# A helical minibinder against a Tenacibaculum NlpE-like protein

The starting design is a 66-residue minibinder that rests two helices against an NlpE-like protein from Tenacibaculum.

Target sequence: MKKITLLLLVFTALNCFSQNREGTIFYSSVDRTEETYNINIDIFELHGTEYIEVELFDEKEVKLSSNMATLRFKDKKFFLTYNNEESEVVIQNINLKLKNTNNDLEYPMVKVKLLDENYDVVDFSQRVFY

Starting binder: SEEEREEDEVILAGILASLRVLRRKVRYYEERGLEGSPAYRYYDAKFRLYAENYIRLYYKIQRYDQ

Computed backbone of the complex, before any changes:
Amino acid sequence: MKKITLLLLVFTALNCFSQNREGTIFYSSVDRTEETYNINIDIFELHGTEYIEVELFDEKEVKLSSNMATLRFKDKKFFLTYNNEESEVVIQNINLKLKNTNNDLEYPMVKVKLLDENYDVVDFSQRVFY
Amino acid sequence: SEEEREEDEVILAGILASLRVLRRKVRYYEERGLEGSPAYRYYDAKFRLYAENYIRLYYKIQRYDQ
């Protein structure tokens, strides 16, 4: 009986450590103005990513805004096309902007999804911000 | 694939460049005894995150040679 309980505790602790790792996406900042949410992320692994989708949710997990960037690699450089503008990027410094449609939002949740060429999610991260 | 290797190498170089900057910022606070500051905590946490990802990606790239 006690051995089984200890094993479950160890298994739970290992899962917590695995789940606490941020994976391949880190939110370096999320800044809100009257007009935009400015979301800055660092990406550490791509796993075949070709698109980056950013979504904004309210406290009830209702999607309020979304946008999608195209990530391309050519000539040993990364290029991001976002809002019909292409720029060279460092993958550890990507800025994504979403329209701010609700200034009363107290606990917005931001989700960033990495999508492959088939638009299948290969990784994602989410965070609630003030 | 060769493209995946090239992508990972560019990502690794970016992480390394950031580690050099972050080490300098962390050392700035340590040399002044400011380890209790919010800025130190931010840079130290970011340094550790980048270092963990550097090591993981470094060994991933080495496996392409196998």

All structures and outcomes here are computed predictions, untested by experiment.

On binder helix 1, E3, E6, E7 and V10 gather around target F73, while I11 reaches a hydrophobic group formed by target F44, L46, F78 and I91. On helix 2, L49, Y50 and N53 surround target F44, and R56 forms a salt bridge with target E45. Every mutation is in the binder, and each variant is compared with the parent sequence, the best design up to that point.

## Both helices around target F44

In simulations of the complex, I15→N/K25→R/L49→Q is predicted to bind less favorably than the parent sequence. I15 and L49 both lie against target F44, whereas K25 has no stable partner. The variant cannot be placed reliably, but making two neighbors of an aromatic ring polar plausibly costs hydrophobic packing.

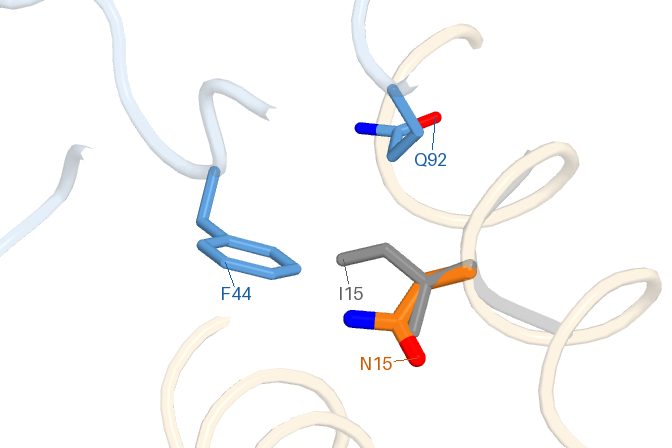
I15→N is overlaid on the parent pose near target F44 and Q92, with the old side chain gray, the new one orange and target residues blue. Each close-up shows one of several predicted models, with close polar atoms joined by dashes; the discussion ignores those that don't recur across predictions.

According to the structural model, I15→N/Y50→R/Q62→A decreases binding. The parent's Y50 hydrogen-bonds to target D42 and, like I15, touches target F44 and Q92; Q62 makes no lasting contact. No dependable pose emerges, and the three effects cannot be separated.

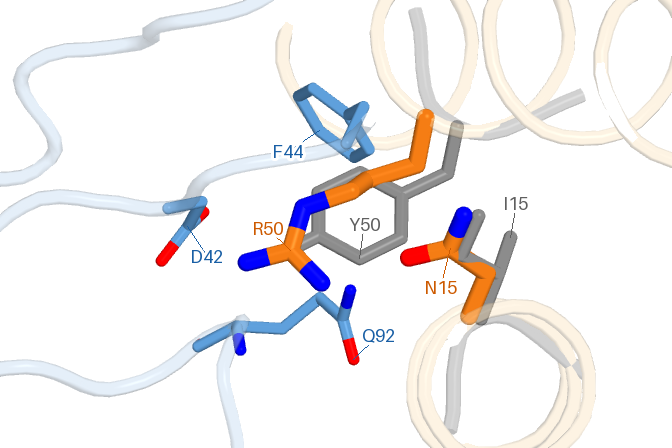
Y50→R and I15→N on the parent pose, with target D42, F44 and Q92.

The predicted takeaway for E6→R/E7→D/Y50→H is that binding deteriorates. Both glutamates rest on target F73, and E7 also reaches target F78. Aspartate and histidine are shorter than the residues they replace and may cover less surface, though the variant's placement is uncertain.

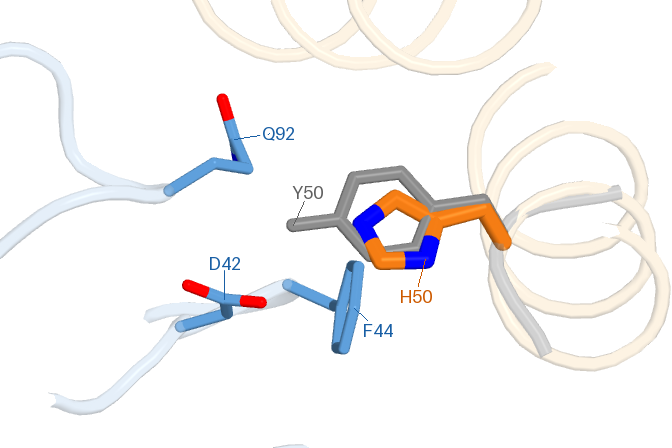
Y50→H on the parent pose, with target D42, F44 and Q92.

For E7→R/I15→R/R56→E, the computed verdict is detrimental. The new contacts are unresolved. A charge replaces hydrophobic I15 beside target F44, and reversing the charge at 56 could turn the salt bridge with target E45 into repulsion.

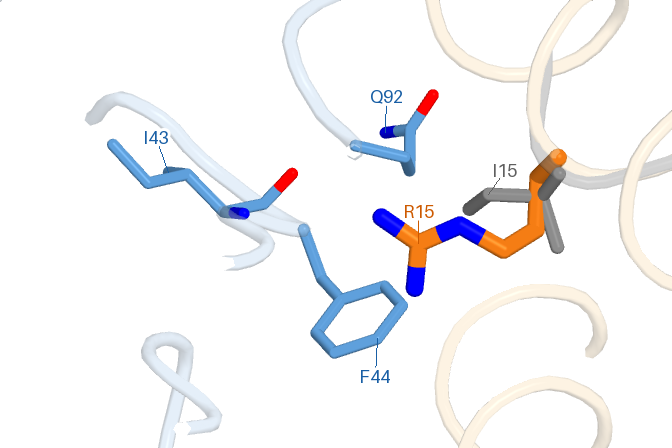
I15→R on the parent pose, with target I43, F44 and Q92.

Predicted binding after N53→S is worse than that of the parent sequence. N53 hydrogen-bonds to target R21 and leans on target F44. Serine is probably too short to do both, although there is no trustworthy pose to confirm it.

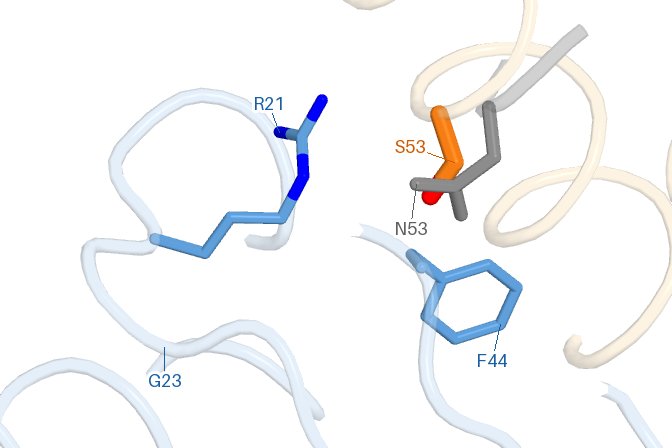
N53→S beside target R21, G23 and F44.

## Helix 2 and target E22 and D42

The E7→R/K46→R/Y50→R variant is predicted to bind more favorably and becomes the parent sequence. R7 keeps the contacts of E7 with target F73 and F78. Where K46 only grazes target D42, R46 forms a salt bridge with target E22 and touches target F26. R50 replaces tyrosine's hydrogen bond with salt bridges to target E22 and D42, while staying on target F44.

The binder shifts, moving L49 from target F44 to target R21 and E22. Pairing arginines with acidic residues likely helps, but no single mutation can take the credit.

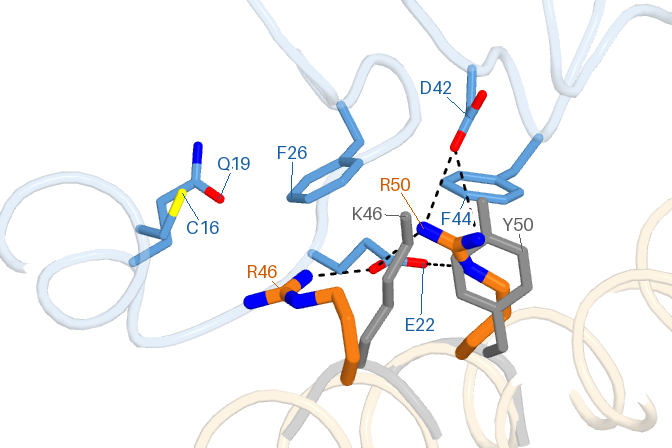
Y50→R and K46→R near target E22, F26, D42 and F44, with the old binder overlaid on the new pose.

## Helix 1 and the patch around target F73 and F78

The model has I11→T/I15→T/L49→K decreasing binding. T11 keeps target I91 and makes a backbone hydrogen bond to target Q92, but loses target F44, L46 and F78. In the shifted pose, T15 trades its packing for a hydrogen bond to target Q92, and K49 reaches target F44 and the target G23 backbone. The new polar contacts apparently do not repay the loss of two isoleucines.

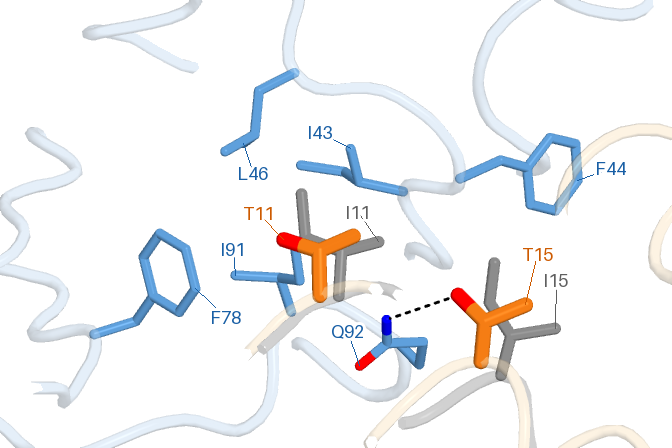
I11→T and I15→T among target F44, L46, F78, I91 and Q92.

For V10→Y/R46→Y/L49→Y, the takeaway is a sharp fall in predicted binding. Tyrosine cannot reproduce the salt bridge from R46 to target E22, and it may be too bulky where V10 fits against target F73, K76 and F78. The model finds no convincing arrangement for this variant.

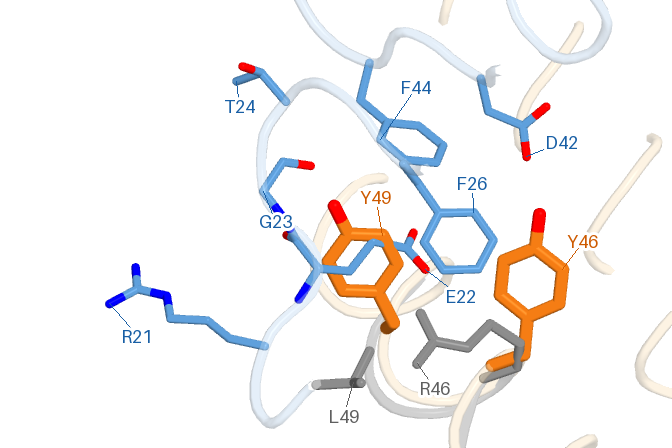
L49→Y and R46→Y on the parent pose, with target R21, E22, F26 and F44.

V10→A alone receives a computed verdict of strongly detrimental. Alanine lacks the branched side chain that valine sets against target F73, K76 and F78, and the pose becomes uncertain. Such a large effect from two carbons suggests that close packing here anchors helix 1.

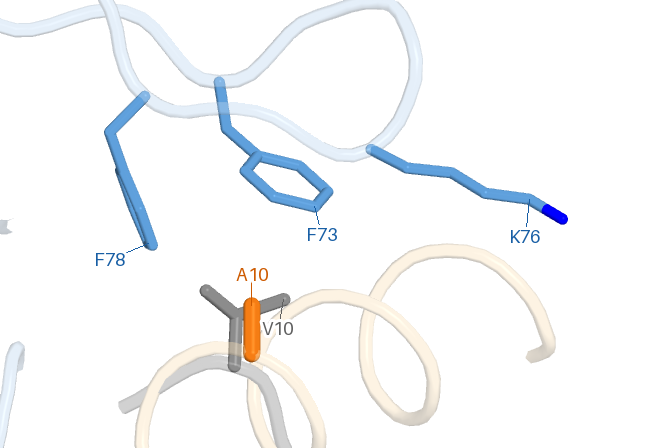
V10→A against target F73, K76 and F78.

Modelled binding after E6→R/R7→K/R46→K is far worse than the parent's. The lysines preserve charge but lack arginine's flat guanidinium group, which may suit target F73 and F78 at position 7 and target E22 at position 46. With no reliable pose, the charge reversal at 6, beside target F73, remains just as possible a cause.

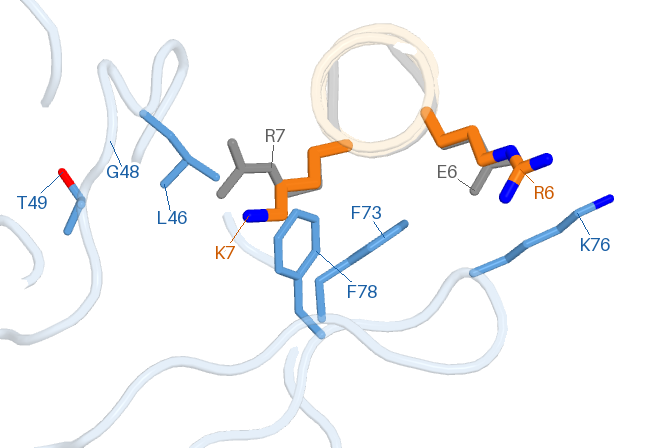
R7→K and E6→R near target L46, F73, K76 and F78.

## Position 53 and target F44 and E45

The structural model indicates that G14→N/L49→H/N53→F decreases binding. F53 gives up asparagine's hydrogen bonds to target E22 and lies across target G23, T24, F44 and E45. N14 adds contact with target V90, and H49 bonds to the target G23 backbone, while I11 loses target F44. These mixed changes do not clearly explain the result.

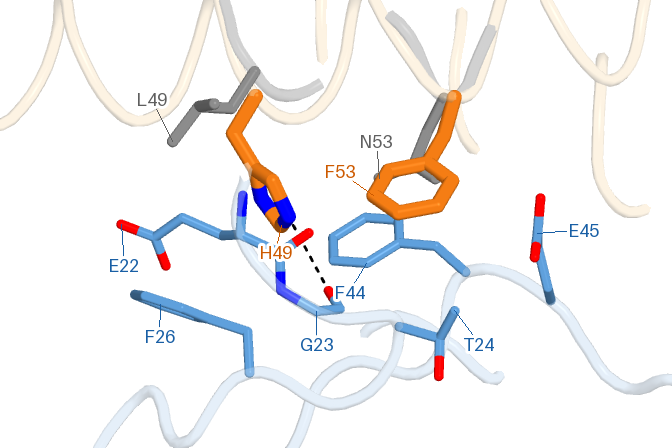
N53→F and L49→H near target E22, G23, T24, F44 and E45, with the old binder overlaid on the new pose.

The takeaway for E6→A/R50→I/N53→F is that predicted binding improves, so all three are carried forward. A6 still touches target F73. I50 gives up both of arginine's salt bridges but holds target F44, and F53 exchanges hydrogen bonds for packing against target I25, F44 and E45.

The binder settles differently: R46 moves from target F26 to Y27, R7 gains target L46, and I11 loses target F44 but adds a backbone hydrogen bond to target Q92. A more hydrophobic helix 2 seems to suit this pose. Since F53 also appears in the previous variant, its value probably depends on its neighbors.

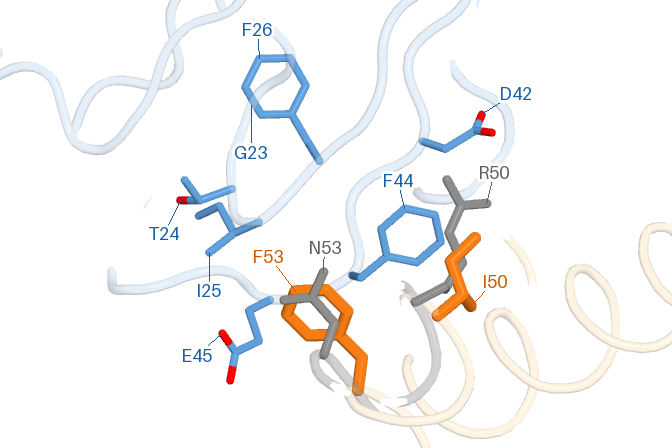
N53→F and R50→I with target I25, D42, F44 and E45.

The computed verdict on R7→A/I15→E/F53→L is strongly detrimental. Alanine is unlikely to span target L46, F73 and F78 as R7 does, glutamate brings a charge next to target F44, and leucine offers less surface than phenylalanine. Any of these could contribute, as the complex is too uncertain to read.

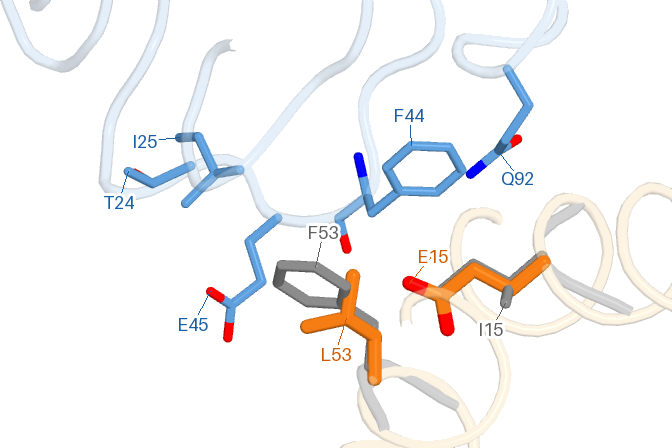
F53→L and I15→E on the parent pose, with target I25, F44, E45 and Q92.

## Target Y27 and the wider aromatic surface

In simulations, the L49→Q variant is predicted to bind more favorably, and it becomes the parent sequence. L49 has no persistent contact in the current pose, whereas Q49 hydrogen-bonds to target Y27, the likely source of the gain. The same mutation is part of the unfavorable first variant, but there it has two companions and replaces a leucine lying on target F44. A substitution can be worth revisiting once the pose has moved.

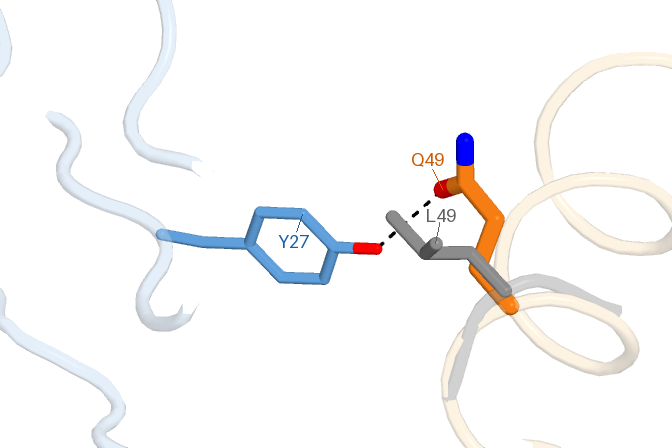
L49→Q beside target Y27.

According to the model, R7→I/G14→Y/R56→V greatly decreases binding. Valine cannot keep the salt bridge to target E45, and isoleucine lacks the reach of R7 across target L46, F73 and F78. Tyrosine may also crowd the spot where G14 skims target Q92, though no credible pose is available to check.

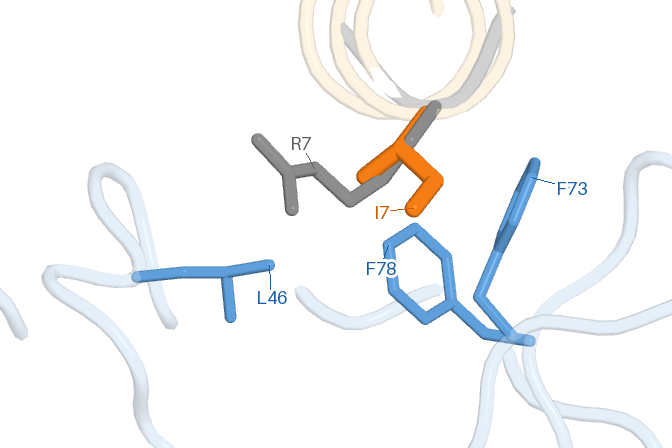
R7→I on the parent pose, with target L46, F73 and F78.

With R46→Q/I50→V/F53→H, the upshot is that predicted binding deteriorates. Q46 stays on target Y27, but the shorter V50 loses that ring and keeps only target F44. H53 hydrogen-bonds to target E45 and the target T24 backbone while losing target I25. Again, added hydrogen bonds appear not to make up for hydrophobic contact.

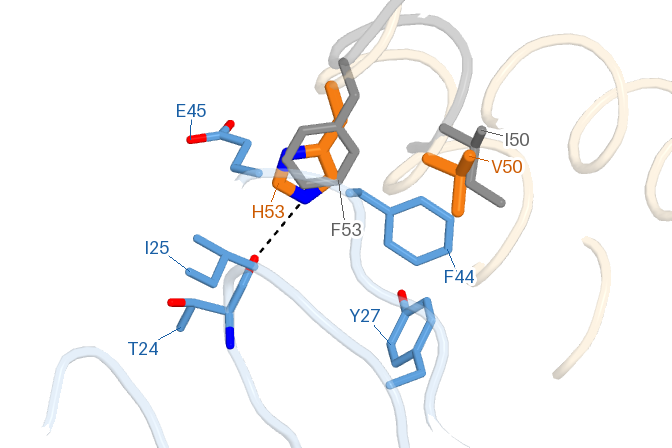
F53→H and I50→V with target T24, I25, Y27, F44 and E45.

For I50→R alone, the model's verdict is strongly detrimental. Arginine restores a salt bridge to target D42 and keeps target F44, but leaves target Y27. The binder shifts, breaking the hydrogen bonds from Q49 to target Y27 and from I11 to target Q92. Although R50 belongs to an earlier improvement, it seems incompatible with the arrangement the interface now relies on.

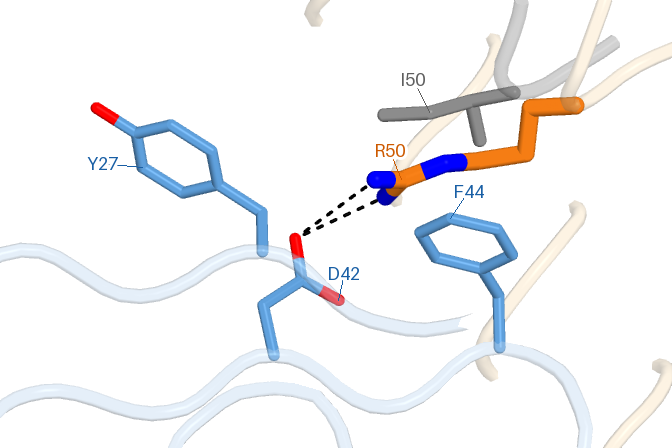
I50→R with target Y27, D42 and F44.

Binding after I15→N/S18→V/R46→L is expected to be worse than the parent's. I15 and S18 only brush target F44 and Q92, whereas N15 hydrogen-bonds to both and V18 packs against both. Leucine at binder position 46 keeps target Y27. The contacts look richer and do not account for the decline.

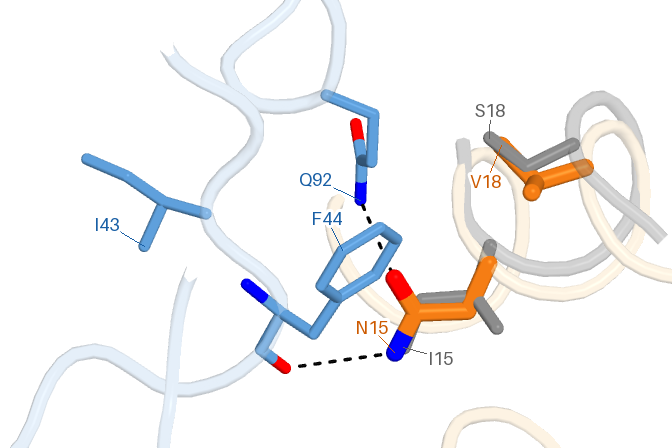
I15→N and S18→V near target I43, F44 and Q92.

In simulations, A6→L/R7→K/F53→H is predicted to bind far less favorably than the parent sequence. L6 stays on target F73, but K7 loses target L46, and H53 loses target I25 while gaining a hydrogen bond to target E45. The pose moves and both Q49 and I50 part from target Y27, which may explain the size of the drop.

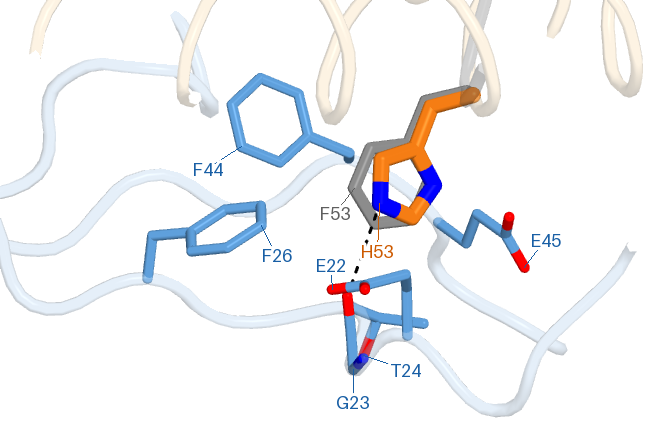
F53→H near target T24, F44 and E45, with the old binder overlaid on the new pose.

## The whole interface

The best design carries E6→A/E7→R/K46→R/L49→Q/Y50→I/N53→F. It is predicted to bind far better than the start, and its interface is modelled with confidence.

Final binder: SEEERARDEVILAGILASLRVLRRKVRYYEERGLEGSPAYRYYDARFRQIAEFYIRLYYKIQRYDQ

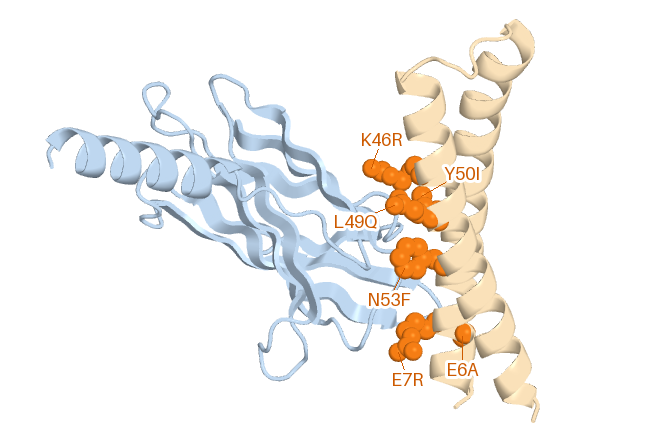
The final complex, with the target pale blue, the binder pale orange and side chains that differ from the start as orange spheres.

The predictions favor a binder that covers two largely aromatic patches. On helix 1, they favor a long arginine at 7 across target L46, F73 and F78, a compact branched valine at 10, and isoleucine at 11 against target L46, F78 and I91. Alanine is enough at 6. On helix 2, they favor a hydrogen-bonding glutamine at 49 for target Y27, isoleucine at 50 spanning target Y27 and F44, and phenylalanine at 53 against target I25, F44 and E45. At the flanks, R46 rests on target Y27 and R56 pairs with target E45.

Single mutations support V10, Q49 and I50 directly, while the other preferences rest on combined changes. The predictions argue against shrinking V10 or returning arginine to 50 in this pose. More tentatively, they disfavor polar residues at 11 and 15, lysine at 7, histidine at 53 and loss of the positive charge at 56. Polar contacts look most useful when they leave the hydrophobic packing intact.